The target is pEK499-p136, a HEPN domain-containing protein from Prevotella; the sequence shown may be one domain of it. Its site is mostly helical, with neighbouring loops and strands, and the binder is an 87-residue minibinder.

Target sequence: MPIKIINGFNEDKLFILYAYLCRYEHKIKGINTLKELTSRYPNLHKLESLISSFSCNIVKRESMPAMELRVLPDILYMTNSKNSKVLSFLTHIRNSIAHGQIMKEKDYIHIIDYSENKNTKEKIYTANGEVEISKIEAILDLVIDNVEL

Starting binder: MDIREAFLEAASNVTDLEELEENMIKLLAEFYERFDKNPGDPKFRKEFMEFVGDFQEFVLLFAEAKASGDSSAEDFARAFRRRFRRR

Co-folded model of the target and the binder:
């Protein structure tokens, strides 16, 4: 099966996603504070402003909106998994990419991060939102350009 | 080492499907690092995208195994091996 377009992404877009994933796994995964991240990679201080270009909301897992967010552009809900909005965002995007849950619809990327309860088969969402692709690409490119392997 | 052989070896040594997924992501990251030295070279970009395609096919097989609920790591390793080695 040719997998040239997965969840709406062409090859160039897929390259960006996986270039980010690999940098996250090798260099970012073990960083636990925003201060540590920006000390090691000074230009990543710009992530705060890039993430502020859309409505990025920390919520508790129990309050996570399900699928209705697809009608409200430029909103993301996510759990505070890393006790930092920036680090939590980077982690949820990594999870969305790694689990094949991220998708592109027209000019928007739907960022989904969930796990499945093994017993009930219930999906437990930790991120759900739709953000303009140019805003997501700016964030991913900043990481790719500044985090050397 | 051949990327497909590395995937087959990693799949053969794991008994937990969730652990297998995380190990495959780490392997993808390791192979990307080996190709990062030549980011503008179309040959390395093409090889990396072929590797991503293989990983995405693995994700589909893994999801199928989890949905069935009766897959063991041994059964999954056999199916994975058939998909990624011409047997």
């Amino acid at each position: 099966m040719p997998i040239k377009i997965i969840n709406g992404f062409n090859e160039d877009k897929l390259f960006i996603l996986y270039a980010y994933l690999c940098r996250y796994e090798h260099k970012i995964k073990g960083i636990n504070t925003l201060k540590e991240l920006t000390s090691r990679y000074p230009n990543l201080h710009k992530l705060e402003s890039l993430i502020s270009s859309f409505s990025c909301n920390i919520v508790k897992r129990e309050s996570m909106p399900a699928m209705e967010l697809r009608v409200l552009p430029d909103i993301l809900y996510m759990t505070n998994s890393k006790n930092s909005k920036v680090l939590s965002f980077l982690t949820h995007i990594r999870n969305s990419i790694a689990h094949g849950q991220i998708m592109k619809e027209k000019d928007y990327i739907h960022i989904i991060d969930y796990s499945e309860n093994k017993n009930t088969k219930e999906k437990i969402y930790t991120a759900n939102g739709e953000v303009e692709i140019s805003k997501i690409e700016a964030i991913l490119d900043l990481v790719i350009d500044n985090v050397e392997l | 080492m051949d990327i497909r052989e590395a995937f087959l070896e990693a799949a053969s040594n794991v008994t937990d499907l969730e652990e297998l997924e995380e190990n495959m992501i780490k392997l993808l990251a390791e192979f990307y690092e080996r190709f990062d030295k030549n980011p503008g070279d179309p040959k390395f970009r093409k090889e990396f995208m072929e590797f991503v395609g293989d990983f995405q096919e693995f994700v589909l097989l893994f999801a199928e195994a989890k949905a069935s609920g009766d897959s063991s790591a041994e059964d999954f390793a056999r199916a994975f091996r058939r998909r990624f080695r011409r047997r």

The target presents a largely hydrophobic patch, including Leu14, Phe15, Tyr18 and Cys22, bordered by Asp12, Arg23, Glu25, His26, Arg94 and His99. The binder meets it mainly through its second and third helices. Every structure and binding outcome here is computed, not measured. Each step edits the binder and is compared with the reference, the best design so far.

In what direction, if any, would E18A+E33L+R45W+F48Y move binding to the target?

Prediction: Downward. The binder gives up salt bridges from Glu18 to target Lys118 and from Arg45 to target Asp12, while Tyr48 brings a hydroxyl to where phenylalanine lay against target Phe15 and Tyr18. The variant cannot be placed reliably, and no edit can be singled out.

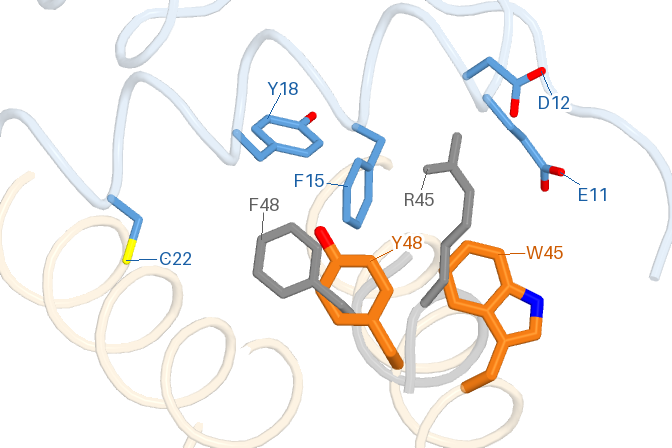
R45W and F48Y near target Asp12, Phe15 and Tyr18, with old side chains gray, new ones orange and target residues blue. Here and below, any dashes link polar atoms that lie close in one sampled model; some don't hold up in repeat predictions, and the text doesn't count them.

Does M49W improve complementarity at the interface?

Prediction: No, binding worsens. Binder Met49, on the third helix, nestles against target Glu11, Leu14 and Phe15. With tryptophan, no dependable binding arrangement emerges. A rigid double ring probably cannot follow a surface that flexible methionine fits.

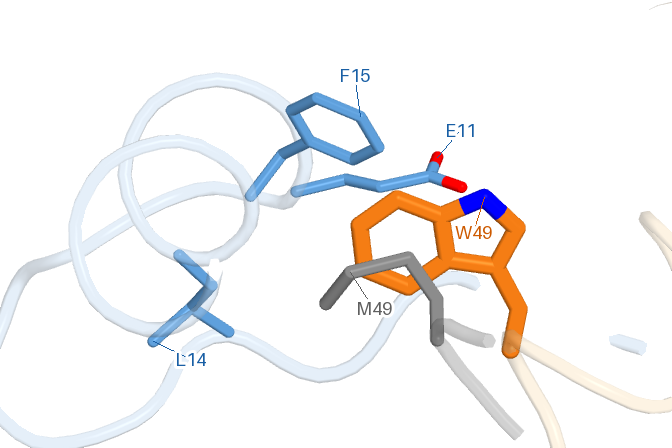
M49W beside target Glu11, Leu14 and Phe15.

What does I25Q+D36Y+R45I+K66D do to the strength of the complex?

Prediction: Weakens it. Binder Ile25 turns polar where it rested on target Leu21, Glu25 and Ala98, and positions 36 and 45 lose the charges that paired with target Arg23 and Asp12. Any of these might matter, but the variant's position is too uncertain to say.

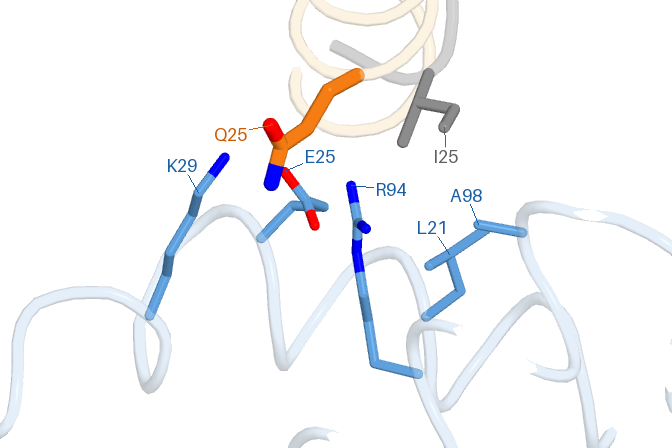
I25Q, laid onto the earlier design's pose, near target Leu21, Glu25 and Ala98.

Which way, if any, would E33S move binding?

Prediction: Neither way; it stays about level. Binder Glu33, on the second helix, touches target His26 and Leu149, whereas the shorter serine reaches only His26. The glutamate's extra length and charge seem to add little in this design.

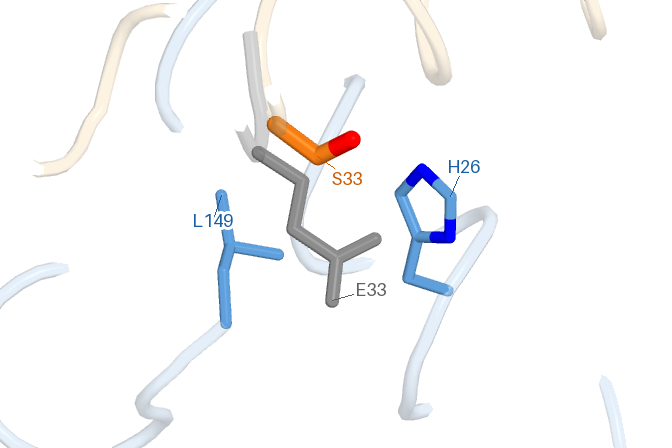
E33S beside target His26 and Leu149.

Does Y32K improve the fit to the target?

Prediction: No, binding worsens. Binder Tyr32, on the second helix, covers target Phe15, Ala19, Cys22 and Leu149 and hydrogen bonds to Arg23. The lysine variant finds no convincing placement, plausibly because it lacks the broad ring and brings positive charge near that arginine.

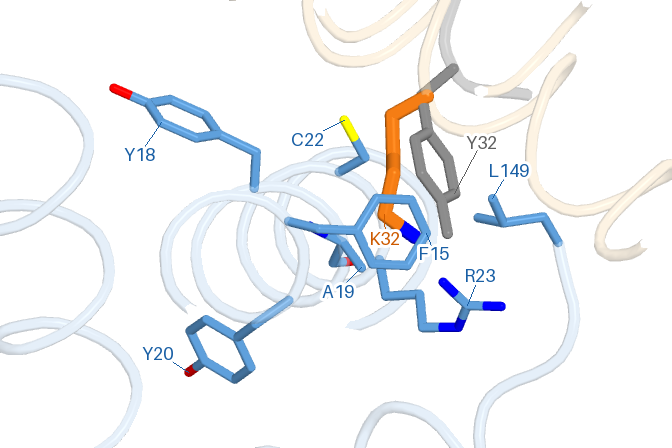
Y32K, laid onto the earlier design's pose, among target Phe15, Ala19, Cys22, Arg23 and Leu149.

What does Q56R do to the strength of the complex?

Prediction: Nothing notable. On the binder's third helix, Gln56 leans on target Ile6, while arginine leans on target Gly100 instead. One long polar side chain apparently substitutes for another.

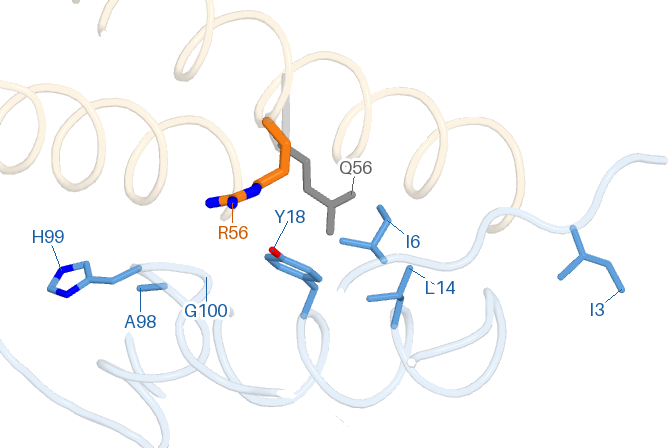
Q56R near target Ile6, Tyr18 and Gly100.

In what direction, if any, would D36A move binding?

Prediction: Sharply upward. Binder Asp36, in the loop after the second helix, forms a salt bridge with target Arg23 and touches Leu149; alanine makes no lasting contact. Elsewhere, binder Glu21 gains a hydrogen bond to target His99, binder Glu22 pairs with target Lys29, and binder Leu28 moves from target Tyr18 to Cys22.

Releasing the loop may let the helix settle better, so a salt bridge on view need not be a net benefit. D36A is carried forward into the new reference.

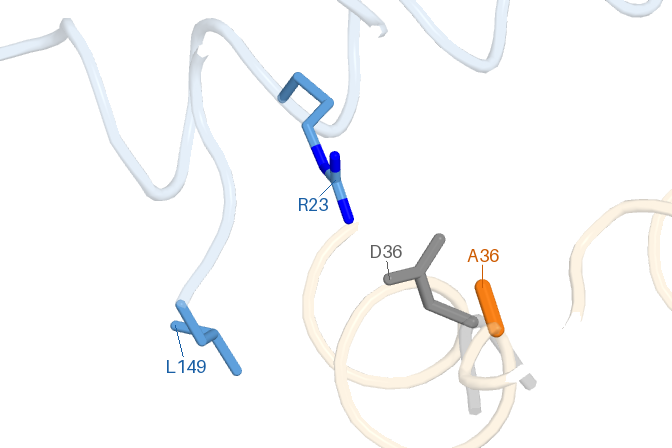
D36A beside target Arg23 and Leu149.

Does M1P+A29V+F44K+Q56M improve complementarity at the interface?

Prediction: No, binding worsens greatly. Binder Val29 extends its contact from target Cys22 to Glu25 and His26, but Lys44 abandons the contact phenylalanine made with target Phe15, and Met56 cannot keep glutamine's hydrogen bond to target Tyr18. Those losses are plausible causes, though neither is isolated.

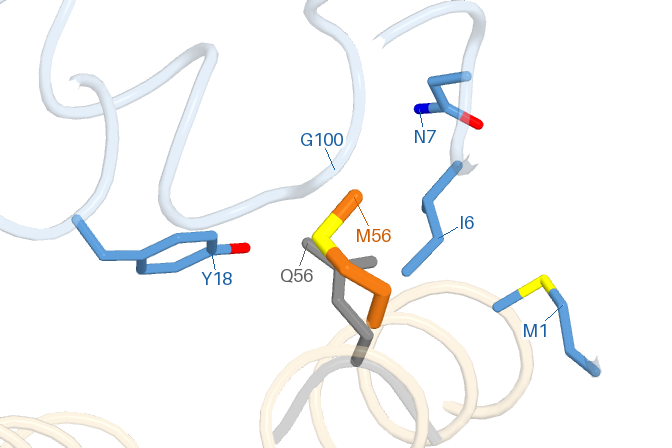
Q56M near target Ile6 and Tyr18.

What does E21D+E22R+A29Q+K66R do to the strength of the complex?

Prediction: Weakens it severely. Binder Asp21 and Arg66 gain salt bridges to target Arg94 and Glu116, and Gln29 stays on target Cys22. Reversing the charge at binder position 22, however, removes its bridges to target Lys29 and Arg94. The new pairs evidently do not rescue this combination.

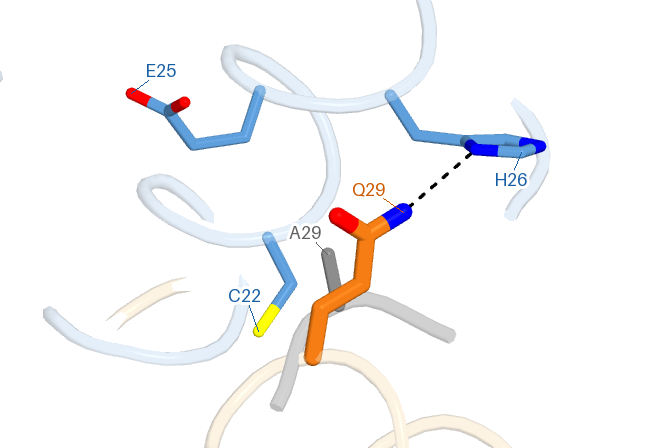
A29Q beside target Cys22, Glu25 and His26.

Which way, if any, would L28I+Y32W+E33D+F48M move binding?

Prediction: Steeply downward. Binder Leu28, Tyr32 and Phe48 all converge on target Cys22, and Glu33 pairs with target Arg23. Reshaping them together leaves no trustworthy model of the complex. The substitutions look conservative, but close packing probably demands shape as well as similar chemistry.

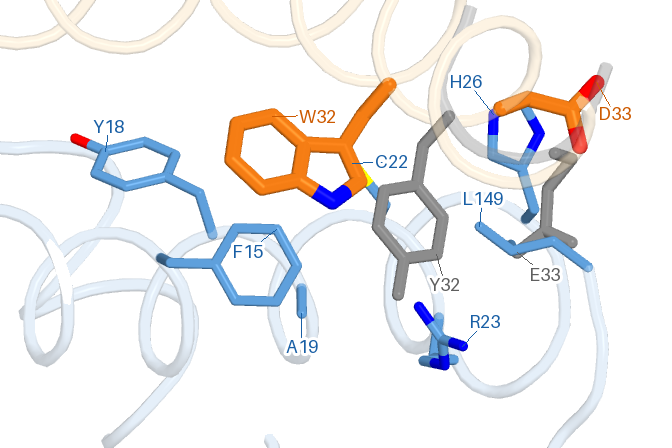
Y32W and E33D near target Ala19, Cys22, Arg23 and His26.

Does E22D+F44R+M49R+G53P improve the fit to the target?

Prediction: No, binding becomes much worse. The binder shifts, and its Arg49 pairs with target Asp12 as Arg45 loses that partner. Binder Asp22 drops glutamate's salt bridges, and Arg44 leaves target Phe15. Proline at 53 may also strain the third helix, since it cannot donate a backbone hydrogen bond.

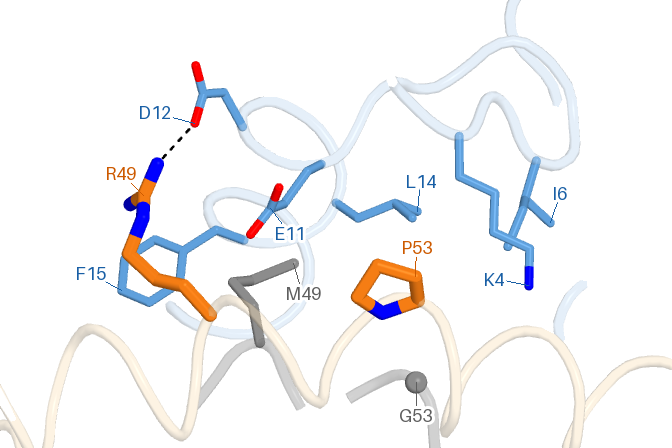
M49R and G53P near target Ile6, Glu11, Asp12, Leu14 and Phe15.

What does E18D+A29V+F35Y+S72E do to the strength of the complex?

Prediction: Strengthens it. Binder Val29 touches target Glu25 as well as Cys22. Binder Asp18 only grazes target Lys118, as glutamate did, and Tyr35 and Glu72 make no persistent contact. Nearby, binder Leu28 returns to target Tyr18 and binder Tyr32 regains its hydrogen bond to target Arg23, although the links to target His99 and Lys29 gained with D36A disappear.

Valine may fill the space better, but it also appeared in a losing set, so credit belongs to the group. All four edits join D36A in the reference.

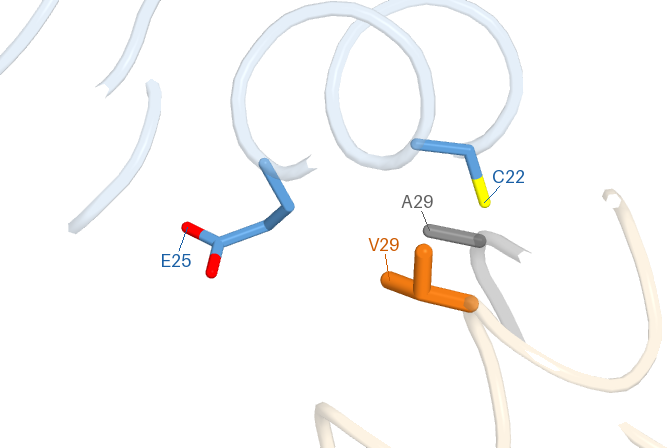
A29V beside target Cys22 and Glu25.

In what direction, if any, would I25D+E33H+M49V+A67Y move binding?

Prediction: Far downward. Binder Asp25 puts a negative charge where isoleucine lay against target Glu25 and Ala98, and Val49 shortens the side chain that reached target Leu14 and Phe15. Repulsion and lost packing are reasonable suspects, but the variant has no reliable placement to check them against.

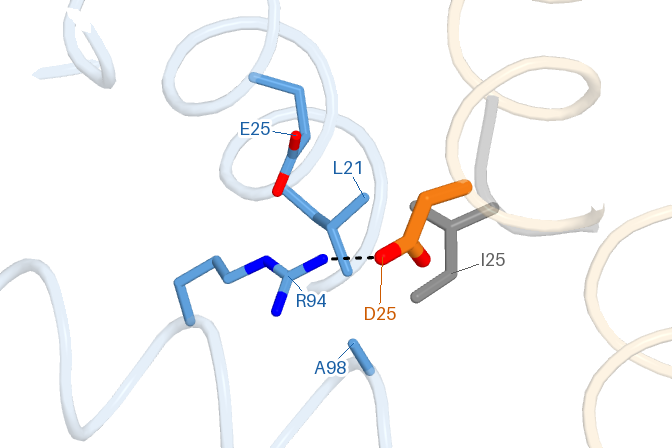
I25D near target Leu21, Glu25, Arg94 and Ala98.

Does Q56M+E57A+V59N+K66E improve complementarity at the interface?

Prediction: No, binding worsens substantially. Binder Met56 forfeits the hydrogen bond to target Tyr18, Ala57 forfeits a salt bridge to target Lys4, and Glu66 approaches the like-charged target Glu116. Binder Asn59 adds a hydrogen bond to the backbone of target Ala98, yet the set as a whole loses.

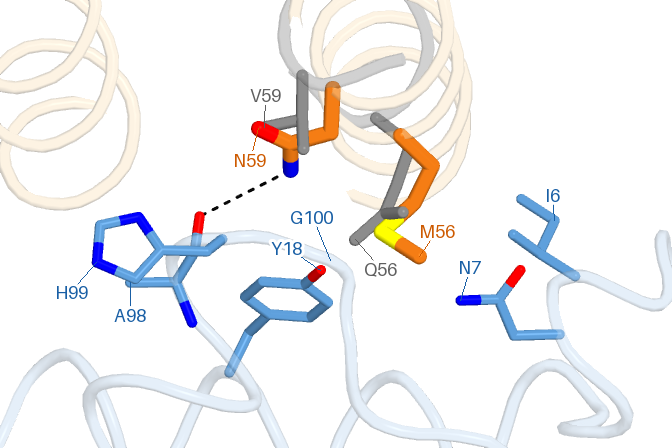
Q56M and V59N near target Ile6, Tyr18, Ala98 and His99.

What does E22L+E33K+M49F+F55K do to the strength of the complex?

Prediction: Weakens it greatly. The binder loses the acid that paired with target Arg94 and reverses the charge beside target His26. It also stiffens position 49 and swaps the ring resting on target Tyr18 for lysine. No credible arrangement results, so the costs cannot be separated.

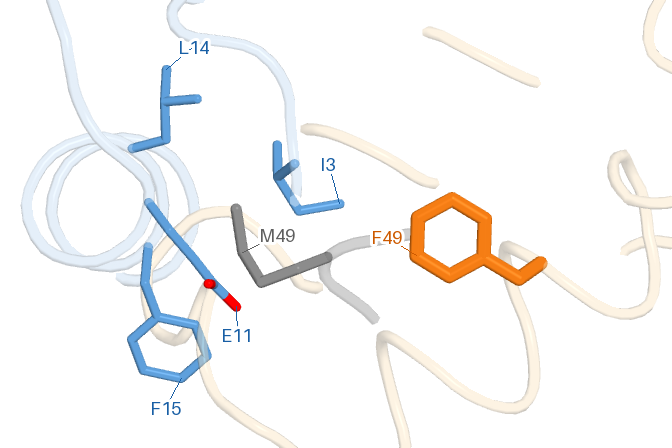
M49F, laid onto the earlier design's pose, beside target Glu11, Leu14 and Phe15.

Which way, if any, would E21N+E33L+K46R+Q56M move binding?

Prediction: Sharply downward. Binder Leu33 and Met56 keep touching target His26 and Tyr18, respectively, but lose their hydrogen bonds to them, while contacts at 21 and 46 stay marginal or absent. Extra hydrophobic contact may not repay those bonds. Q56M has now appeared repeatedly in losing sets, though never alone.

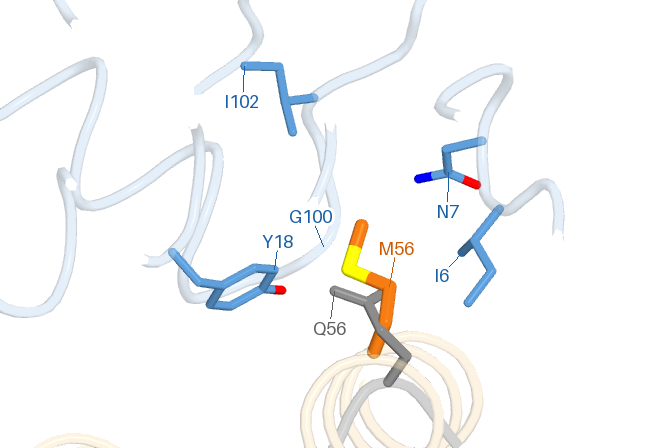
Q56M beside target Ile6, Tyr18 and Gly100.

Does V59N improve the fit to the target?

Prediction: No, binding worsens. On the binder's third helix, asparagine keeps valine's contact with target His99 and adds a hydrogen bond to the Ala98 backbone. Meanwhile binder Ile25 loses its contact with target Ala98. Perhaps the new bond does not repay stripping water from the amide and disturbing nearby packing.

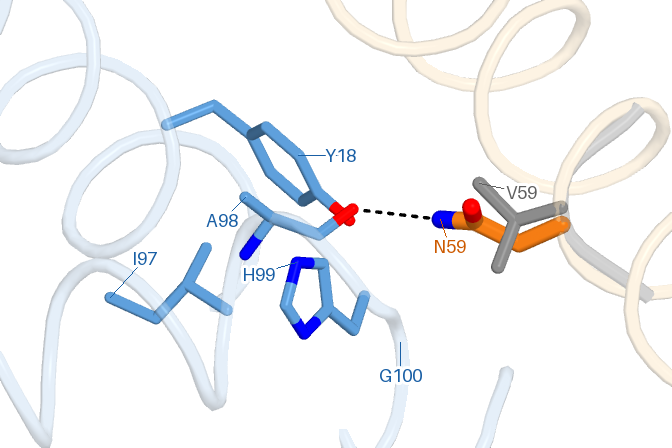
V59N near target Ala98, His99 and Gly100.

What does E33W+F44M+R45F+F55V do to the strength of the complex?

Prediction: Weakens it considerably. The binder loses its rings at 44 and 55, which lay on target Phe15 and Tyr18, and gains rings at 33 and 45, where charged side chains bonded to target His26 and Asp12. The resulting placement is unreliable; aromatic bulk seems useful only in the right places.

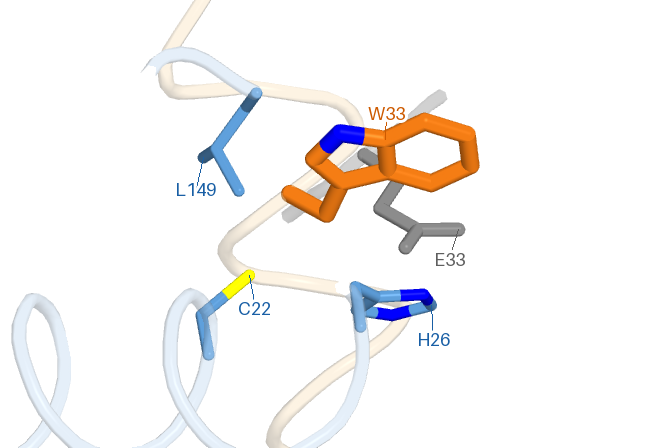
E33W near target Cys22, His26 and Leu149.

In what direction, if any, would K46R move binding?

Prediction: Downward. Neither lysine nor arginine at this position on the binder's third helix holds a contact with the target, and the charge is unchanged. The contacts do not explain this loss.

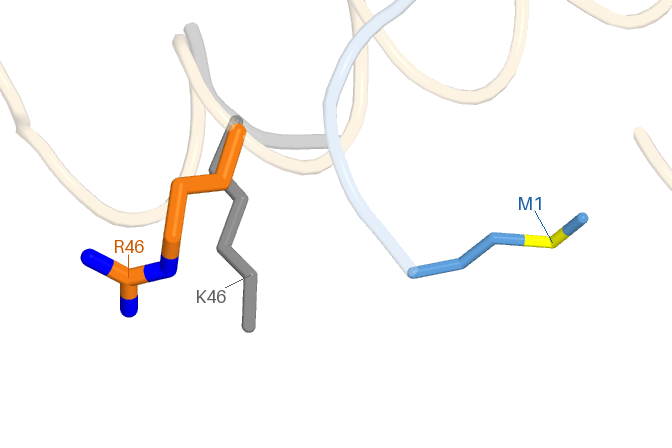
K46R near target Met1.

The best design overall carries E18D+A29V+F35Y+D36A+S72E. It is predicted to bind far better than the start, with a confidently modelled interface.

Final binder: MDIREAFLEAASNVTDLDELEENMIKLLVEFYERYAKNPGDPKFRKEFMEFVGDFQEFVLLFAEAKASGDSEAEDFARAFRRRFRRR

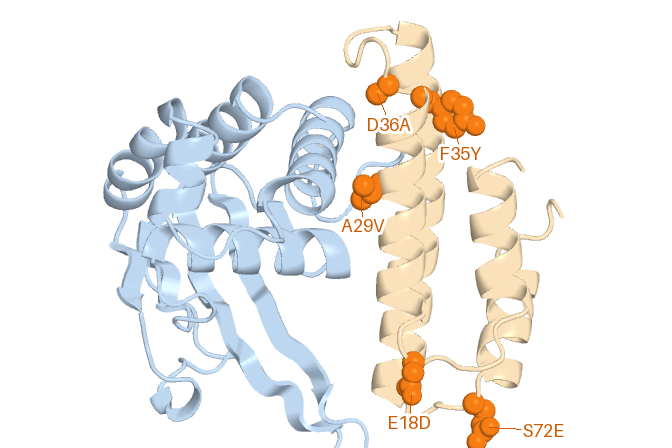
The whole final complex, with the target pale blue, the binder pale orange and side chains that differ from the start as orange spheres.

So what does this target want? The predictions favor hydrophobic cover over its Phe15, Tyr18 and Cys22, supplied by binder Leu28, Val29, Phe44, Phe48, Val52 and Phe55, with Ile25 beside target Ala98. Single edits give the clearest guidance on the binder: tyrosine over lysine at 32, flexible methionine over tryptophan at 49, valine over asparagine at 59, and alanine over aspartate at 36.

Around that core, the favored design pairs binder Glu22, Arg45 and Glu57 with target Arg94, Asp12 and Lys4, although these positions changed only in groups. Polar side chains suit binder positions 33 and 56, where serine and arginine, respectively, were tolerated in the starting design.

The predictions argue against putting charges into the hydrophobic patch, reshaping several packed side chains at once, and assuming that an added hydrogen bond or salt bridge must help.